Designing a nanobody against THAP4

The target is the peroxynitrite isomerase THAP4: MEPLQMSPVVEPLSWMLGTWLSDPPGAGTFPTLQPFQYLEEAHISHVGQPMLNFSFNSFHPDTRKPMHRECGFIRLKPDSNKVAFVSAQNTGIVEVEEGEVNGQELCIASHSISRISFAKGPHVEQITRKFRLNSEGKLEQTVSMATTTQPMSQHLHVTYRKVTP

The starting nanobody, numbered sequentially rather than by an antibody scheme, is: EVQLQASGGGLVQAGGSLRLSCAASGSIFDDYEVAWYRQSPGKERELVAKSFLGVSKYADSVKGRFTISNDAAKNTVDLQMNSLKPEDTAVYYCNALDLSRGPFRTPEDQVWGQGTQVTVSS

In silico complex, binder last:
Amino acid sequence: MEPLQMSPVVEPLSWMLGTWLSDPPGAGTFPTLQPFQYLEEAHISHVGQPMLNFSFNSFHPDTRKPMHRECGFIRLKPDSNKVAFVSAQNTGIVEVEEGEVNGQELCIASHSISRISFAKGPHVEQITRKFRLNSEGKLEQTVSMATTTQPMSQHLHVTYRKVTP
Amino acid sequence: EVQLQASGGGLVQAGGSLRLSCAASGSIFDDYEVAWYRQSPGKERELVAKSFLGVSKYADSVKGRFTISNDAAKNTVDLQMNSLKPEDTAVYYCNALDLSRGPFRTPEDQVWGQGTQVTVSS
């Protein structure tokens, strides 16, 4: 079997590849919720297909109890900067976000959101995300969210350091 | 669904002690972060103490004086308040936040108890 060379199609997203640990802890806010912190590991990899695999795994900052789990694929339209982000969450939400990569910045917004029939309300209606590799070589993710009762507002922000090698 | 009932407030002189209790209608172990907040007139509600799986955190203004604890036999979360000061006067609220689904949270993941008044006279 040939080695797993990265597909040229996803080269514009190569800066996202790696195992990433939150440092400092991520920060969460939302209307009527007290601000909170979380730890998160992000694993972003490929197997030579024209897409990246990802998983985001959060943990309680004090006890390290596992919390949120999210995984899926990041695809790039050939000969384009258009990106699709396909995600399944342990909350029972399945969603597709679309947007663009420009340099070392990826901005995506929800295209469709589905959920299991017994998900709690209020329902998530919109999600946007921004990923950015900053000048220190750290990955940043900012998530904004709207629900049936609250307009779009920034919900999560985290900076990750890359695990060596 | 969990329901919370706070009790134990009252009038006490400075230097005194009170114990607040928050009774839960369902299990609050394992997946809930429990907390006490307080609110003085004209101010925003502020965190006093929180606890999750045996790890507790406190506001700087109450460290060394207040202790949050769990009573598994009564299914309560208590706040022992010692060396009380007039500035501790507030309505105290207990809160439980369901952490089982992580940081993607909405207000429906938390439950508030009714307030209990604590008044500390000088």

All structures and effects on binding here are a prediction model's presumably reasonable guesses, not measurements.

Problem. Nanobody R105, in CDR3, lies against target F36 and forms a backbone hydrogen bond to H155. What does R105→D do?

Solution. Predicted affinity falls, and the starting design stays. The mutant cannot be placed reliably, but a short, acidic side chain may be a poor partner for an aromatic ring.

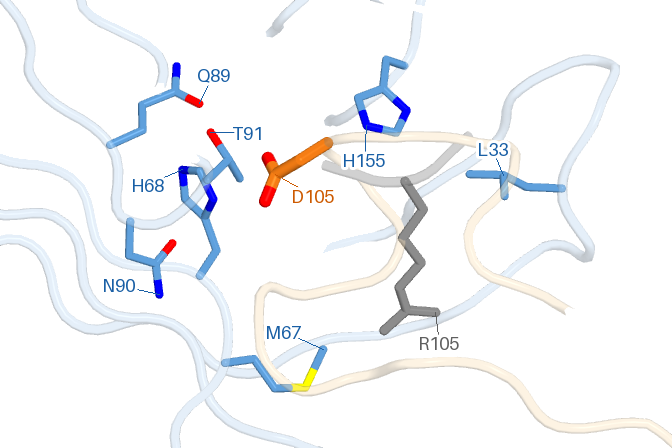
R105→D near target L33, M67, H68 and H155, with the old side chain gray, the new one orange and target residues blue. Dashes in these pictures mark polar contacts in a single prediction; only those that persist from model to model count as bonds in the text.

Problem. The nanobody's D30 has a backbone hydrogen bond to target K65, while its S100 grazes target M67 and its G102 grazes M67 and H68. How do D30→S, S100→G and G102→E fare together?

Solution. The mutant ranks worse and is dropped. Its binding geometry is uncertain, and no single mutation can be blamed.

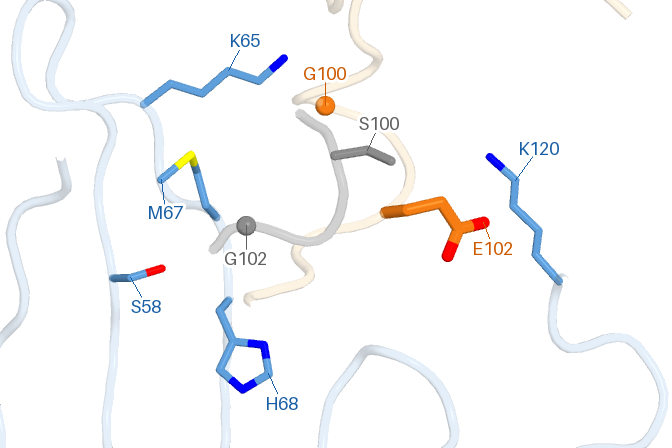
G102→E and S100→G, laid onto the earlier pose, near target K65, M67 and H68.

Problem. Nanobody T106 rests on target P122. Does T106→Y change anything?

Solution. It is predicted to be neutral and is not kept. The tyrosine retains target P122 and also reaches V124, M145 and T147, so touching more surface does not guarantee a gain.

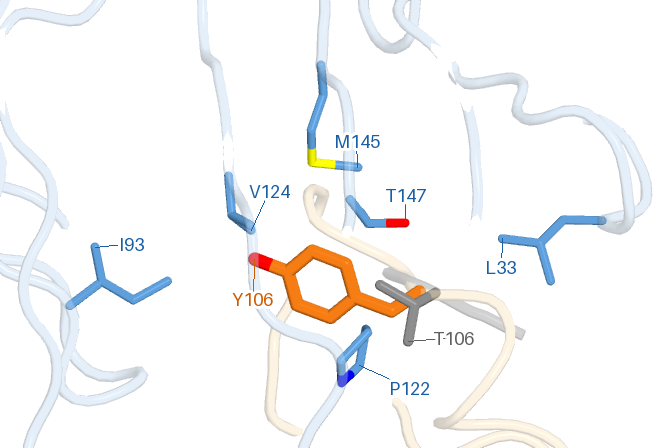
T106→Y beside target P122, V124, M145 and T147.

Problem. In CDR2, nanobody F52 sits against target H60, T63 and K65. What follows from F52→Q?

Solution. The modelled interaction gets stronger, making this the best design so far. Glutamine stays against target H60 and T63 and adds a hydrogen bond to T63. Its amide probably suits this polar patch by offering a bond that a phenyl ring cannot.

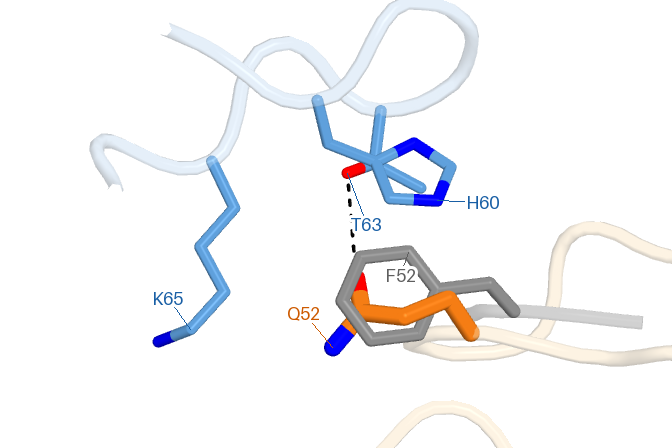
F52→Q with target H60, T63 and K65.

Problem. Nanobody D31 forms a salt bridge with target K65, and nanobody E108 leans on target P122. What about D31→F with E108→Y?

Solution. Predicted affinity falls sharply, and both are discarded. No dependable pose emerges. Losing the salt bridge or accommodating the bulky rings could be responsible.

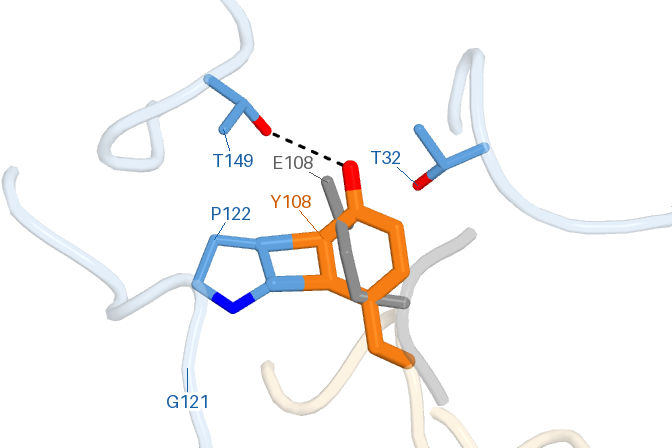
E108→Y near target T32, G121, P122 and T149.

Problem. Nanobody Q52 hydrogen-bonds to target T63, and nanobody K57 pairs with the charge of target D62. Nanobody R101 now touches target T91 and has a backbone hydrogen bond to H68. Where do Q52→F, K57→N and R101→G lead?

Solution. The combination is predicted to be deleterious and is set aside. Nanobody G101 keeps the backbone bond, but F52 lacks glutamine's hydrogen bond and N57 hardly reaches target D62. These losses may outweigh new packing of nanobody F104 on target Q89 and H155.

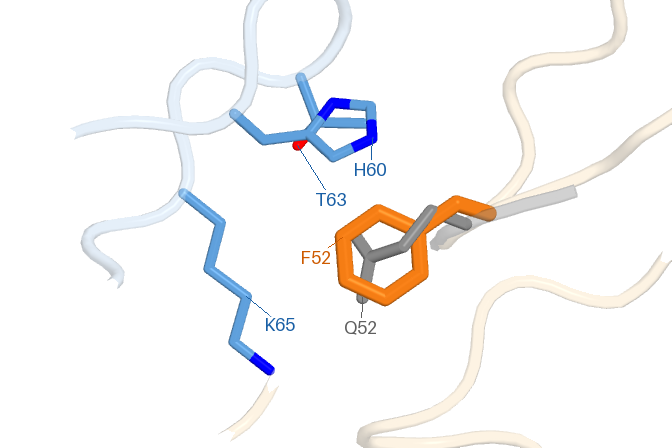
Q52→F among target H60, T63 and K65.

Problem. Nanobody R105 still meets target F36 and has its backbone bond to H155. How does R105→P fare?

Solution. It ranks far worse, so arginine stays. There is no trustworthy pose to inspect. Proline restricts the backbone and lacks an amide hydrogen, which this version of the loop may not tolerate.

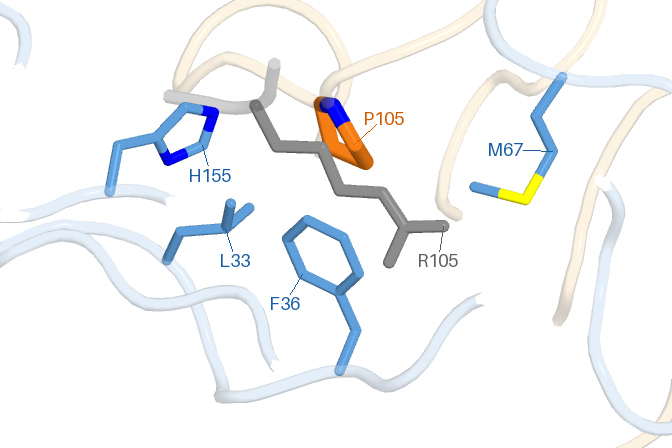
R105→P near target L33, F36, M67 and H155.

Problem. Nanobody P103 nestles among target F36, Y38, S58, H68 and L156, with a backbone hydrogen bond to H155. What happens with P103→G?

Solution. Predicted affinity rises, and the mutation joins Q52 in the best design so far. Glycine makes no lasting contact, and the pose shifts. Nanobody F104 leaves target V143, gains M67, and takes over the F36 packing and H155 bond from nanobody R105. A more flexible backbone may let the loop settle more comfortably.

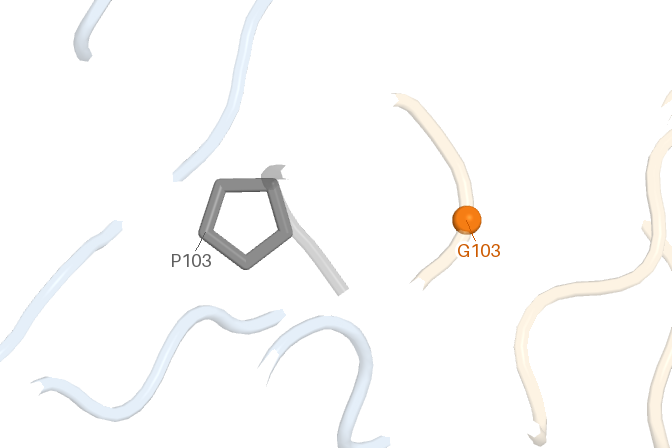
P103→G, with the old nanobody laid onto the new pose and no target residue close enough to draw.

Problem. In this pose, nanobody T106 touches target T91. What is the effect of T106→N?

Solution. Predicted affinity is about the same, and threonine stays. Asparagine, also small and polar, keeps the contact. Nanobody F104 loses its bond to target H155 and nanobody P107 leaves target P122, at no evident net cost.

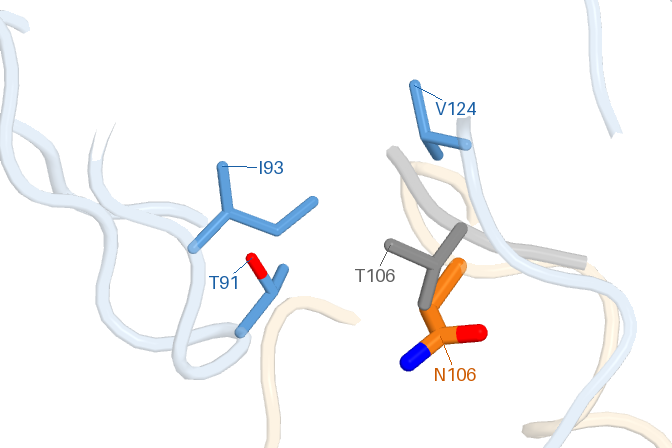
T106→N beside target T91, I93 and V124.

Problem. Nanobody L99 lies against target K65 and M67. What does L99→E bring?

Solution. The modelled interaction gets much weaker, and leucine is retained. The mutant has no well-defined placement. Putting a charge against methionine plausibly costs more than the nearby lysine could repay.

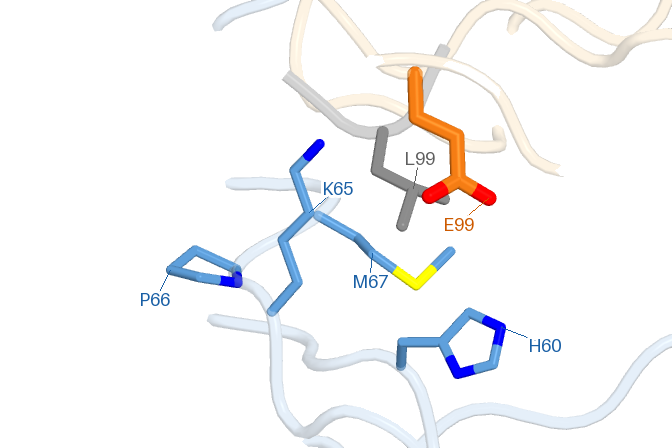
L99→E with target H60, K65, P66 and M67.

Problem. Nanobody D31 bridges to target K65, and nanobody Q52 bonds to target T63 while touching H60 and K65. Nanobody F104 covers target F36 and M67, with a backbone bond to H155. How do D31→W, Q52→K and F104→N perform?

Solution. They are expected to reduce affinity greatly, and none is kept. Without a reliable pose, the candidate causes are a lost salt bridge, a positive charge near target K65 and lost hydrophobic packing.

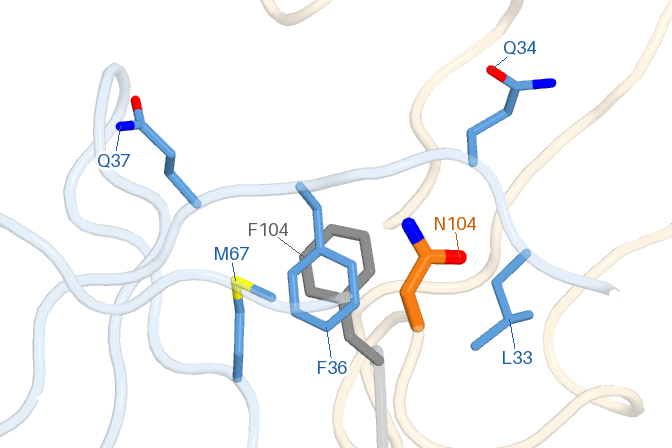
F104→N near target L33, F36 and M67.

Problem. Nanobody S100 only brushes target N90. Does S100→E matter?

Solution. The mutant ranks worse, so serine stays. Glutamate merely skims target K65 and N90, and the backbone bond to target H155 passes from nanobody F104 to R105. These contacts do not clearly explain the result.

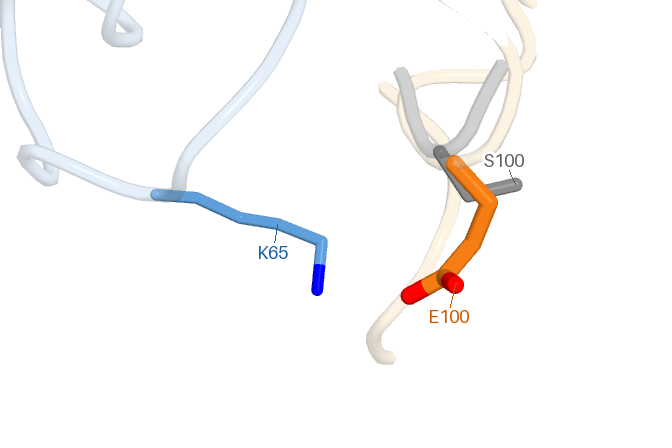
S100→E beside target K65.

Problem. Nanobody R101 now sits near target K120, while nanobody F104 contacts target F36, M67 and H155. What comes of R101→S with F104→P?

Solution. The pair is expected to enhance affinity and enters the best design so far. Serine lightly touches target N90, T91 and K120, and proline keeps the F36 contact. Nanobody D98 regains a salt bridge to target K120, nanobody G102 gains a backbone bond to target H68, and nanobody R105 moves from target L156 to H155. Relief of repulsion between positive charges is a plausible reason, though the proline's share cannot be separated.

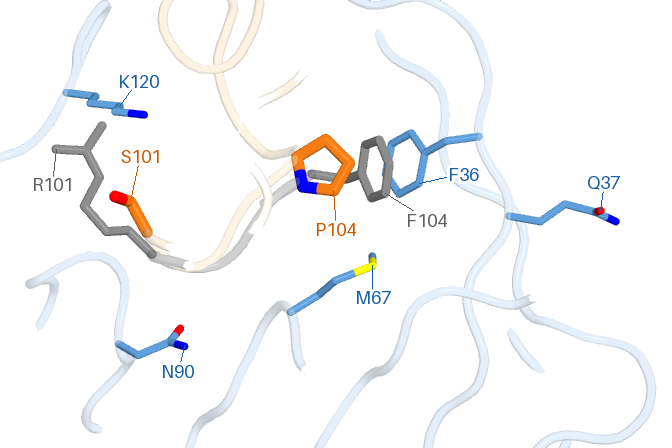
F104→P and R101→S near target F36, M67, N90 and K120.

Problem. The nanobody's Q52 and G102 hydrogen-bond to target T63 and H68, respectively, and its P104 rests on target F36. What do Q52→F, G102→L and P104→F do together?

Solution. Predicted affinity falls steeply, and the set is dropped. The complex is too uncertain to show which mutation is responsible.

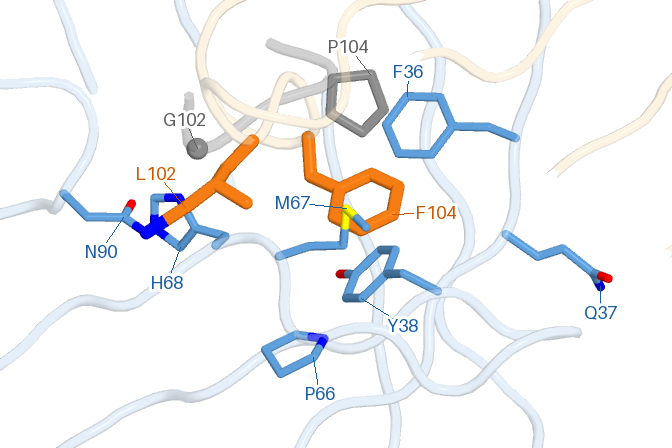
P104→F and G102→L near target F36, Y38, M67 and H68.

Problem. Nanobody G102 contacts target H68 through a backbone bond. What does G102→L do alone?

Solution. It is predicted to be strongly deleterious, and glycine stays. Leucine reaches target M67, but the H68 bond disappears. Nanobody P104 leaves target F36 and nanobody L53 leaves target T63 and K65, although nanobody L99 gains target H60. In this loop, making room for leucine seems to displace other contacts.

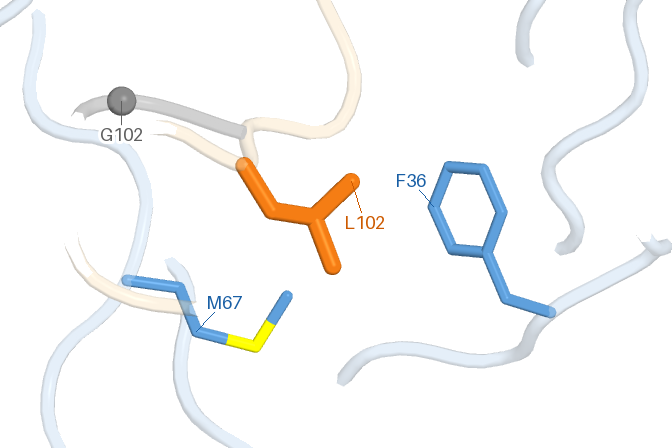
G102→L near target F36 and M67, with the old nanobody laid onto the new pose.

Problem. Nanobody R105 now hydrogen-bonds to target H68 and lies along H68 and H155. How does R105→P fare in this setting?

Solution. The modelled interaction gets far weaker, and the mutant is discarded. Proline meets target L33, F36 and M67, while nanobody P104 moves from target F36 to H68, and nanobody G102 now bonds to the backbone of H68. Arginine's hydrogen bond is gone, as is one from nanobody T106 to target G121, and nanobody E33 approaches the like-charged target D62. These costs may exceed the value of the new packing.

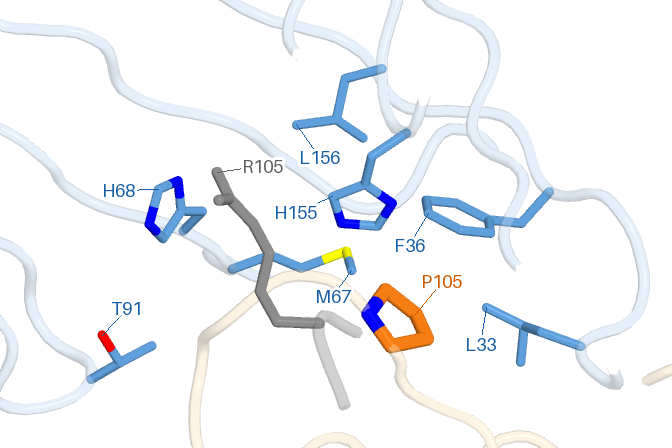
R105→P among target L33, F36, M67, H68 and H155.

Problem. Nanobody Q52 bonds to target T63, and nanobody G102 and R105 both bond to target H68. What results from Q52→F, G102→L and R105→P together?

Solution. The combination is predicted to be beneficial, and all three are kept. Leucine packs against target M67 while bonding backbone to backbone with H68. Proline covers target L33 and F36, and phenylalanine lies on H60, T63 and K65. Target D62 gains a salt bridge from nanobody K50 and packing from nanobody V55, perhaps offsetting the approach of nanobody E33. The nanobody's D31 and L53 lose their hold on target K65, and L53 also leaves target T63.

G102→L and R105→P each rank far worse alone, so their effects depend on context. Perhaps proline sets a loop shape in which leucine fits, but the pair is never tested without Q52→F, and the credit belongs to the whole set.

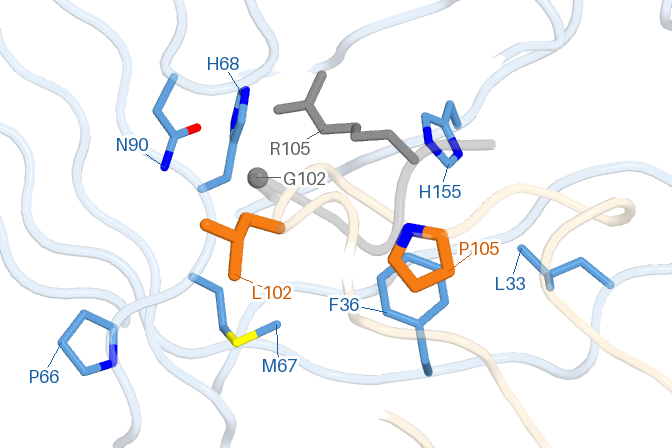
R105→P and G102→L near target L33, F36, M67 and H68.

This mutant is the best design overall and ranks far better than the start, with a confidently predicted interface. It carries R101→S, G102→L, P103→G, F104→P and R105→P, with position 52 back to phenylalanine.

Its sequence is: EVQLQASGGGLVQAGGSLRLSCAASGSIFDDYEVAWYRQSPGKERELVAKSFLGVSKYADSVKGRFTISNDAAKNTVDLQMNSLKPEDTAVYYCNALDLSSLGPPTPEDQVWGQGTQVTVSS

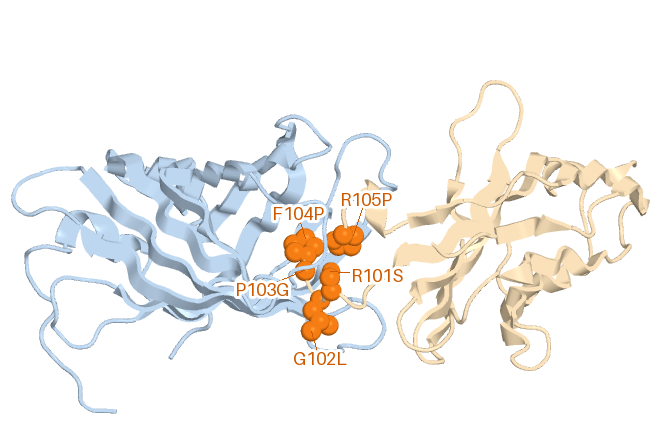
The final complex, with the target pale blue, the nanobody pale orange and side chains that differ from the start as orange spheres.

What, then, does THAP4 want from a binder? The predictions favor a CDR3 that lays nonpolar side chains across the target's hydrophobic and aromatic surface. Nanobody L99 and L102 cover target M67, with the backbone of L102 bonded to that of target H68. Nanobody P104 meets target H68, H155 and L156, while nanobody P105 and P107 spread over target F30, L33 and F36. Glycine is favored at nanobody position 103, apparently for the shape it allows.

Around this core, the predictions favor complementary polar groups: nanobody D98 opposite target K120, with a small neutral residue at nanobody position 101, and nanobody K50 opposite target D62. The nanobody's E33, E108 and Q110 hydrogen-bond to target H60, T149 and the T32 backbone, respectively. Nanobody position 52 takes glutamine or phenylalanine, depending on the rest of the design.

The predictions disfavor acidic residues at nanobody positions 99, 100 and 105, and give no reward for extra bulk at 106. They also disfavor introducing L102 or P105 alone, so the loop is best judged as a unit, with its mutations tested in combination.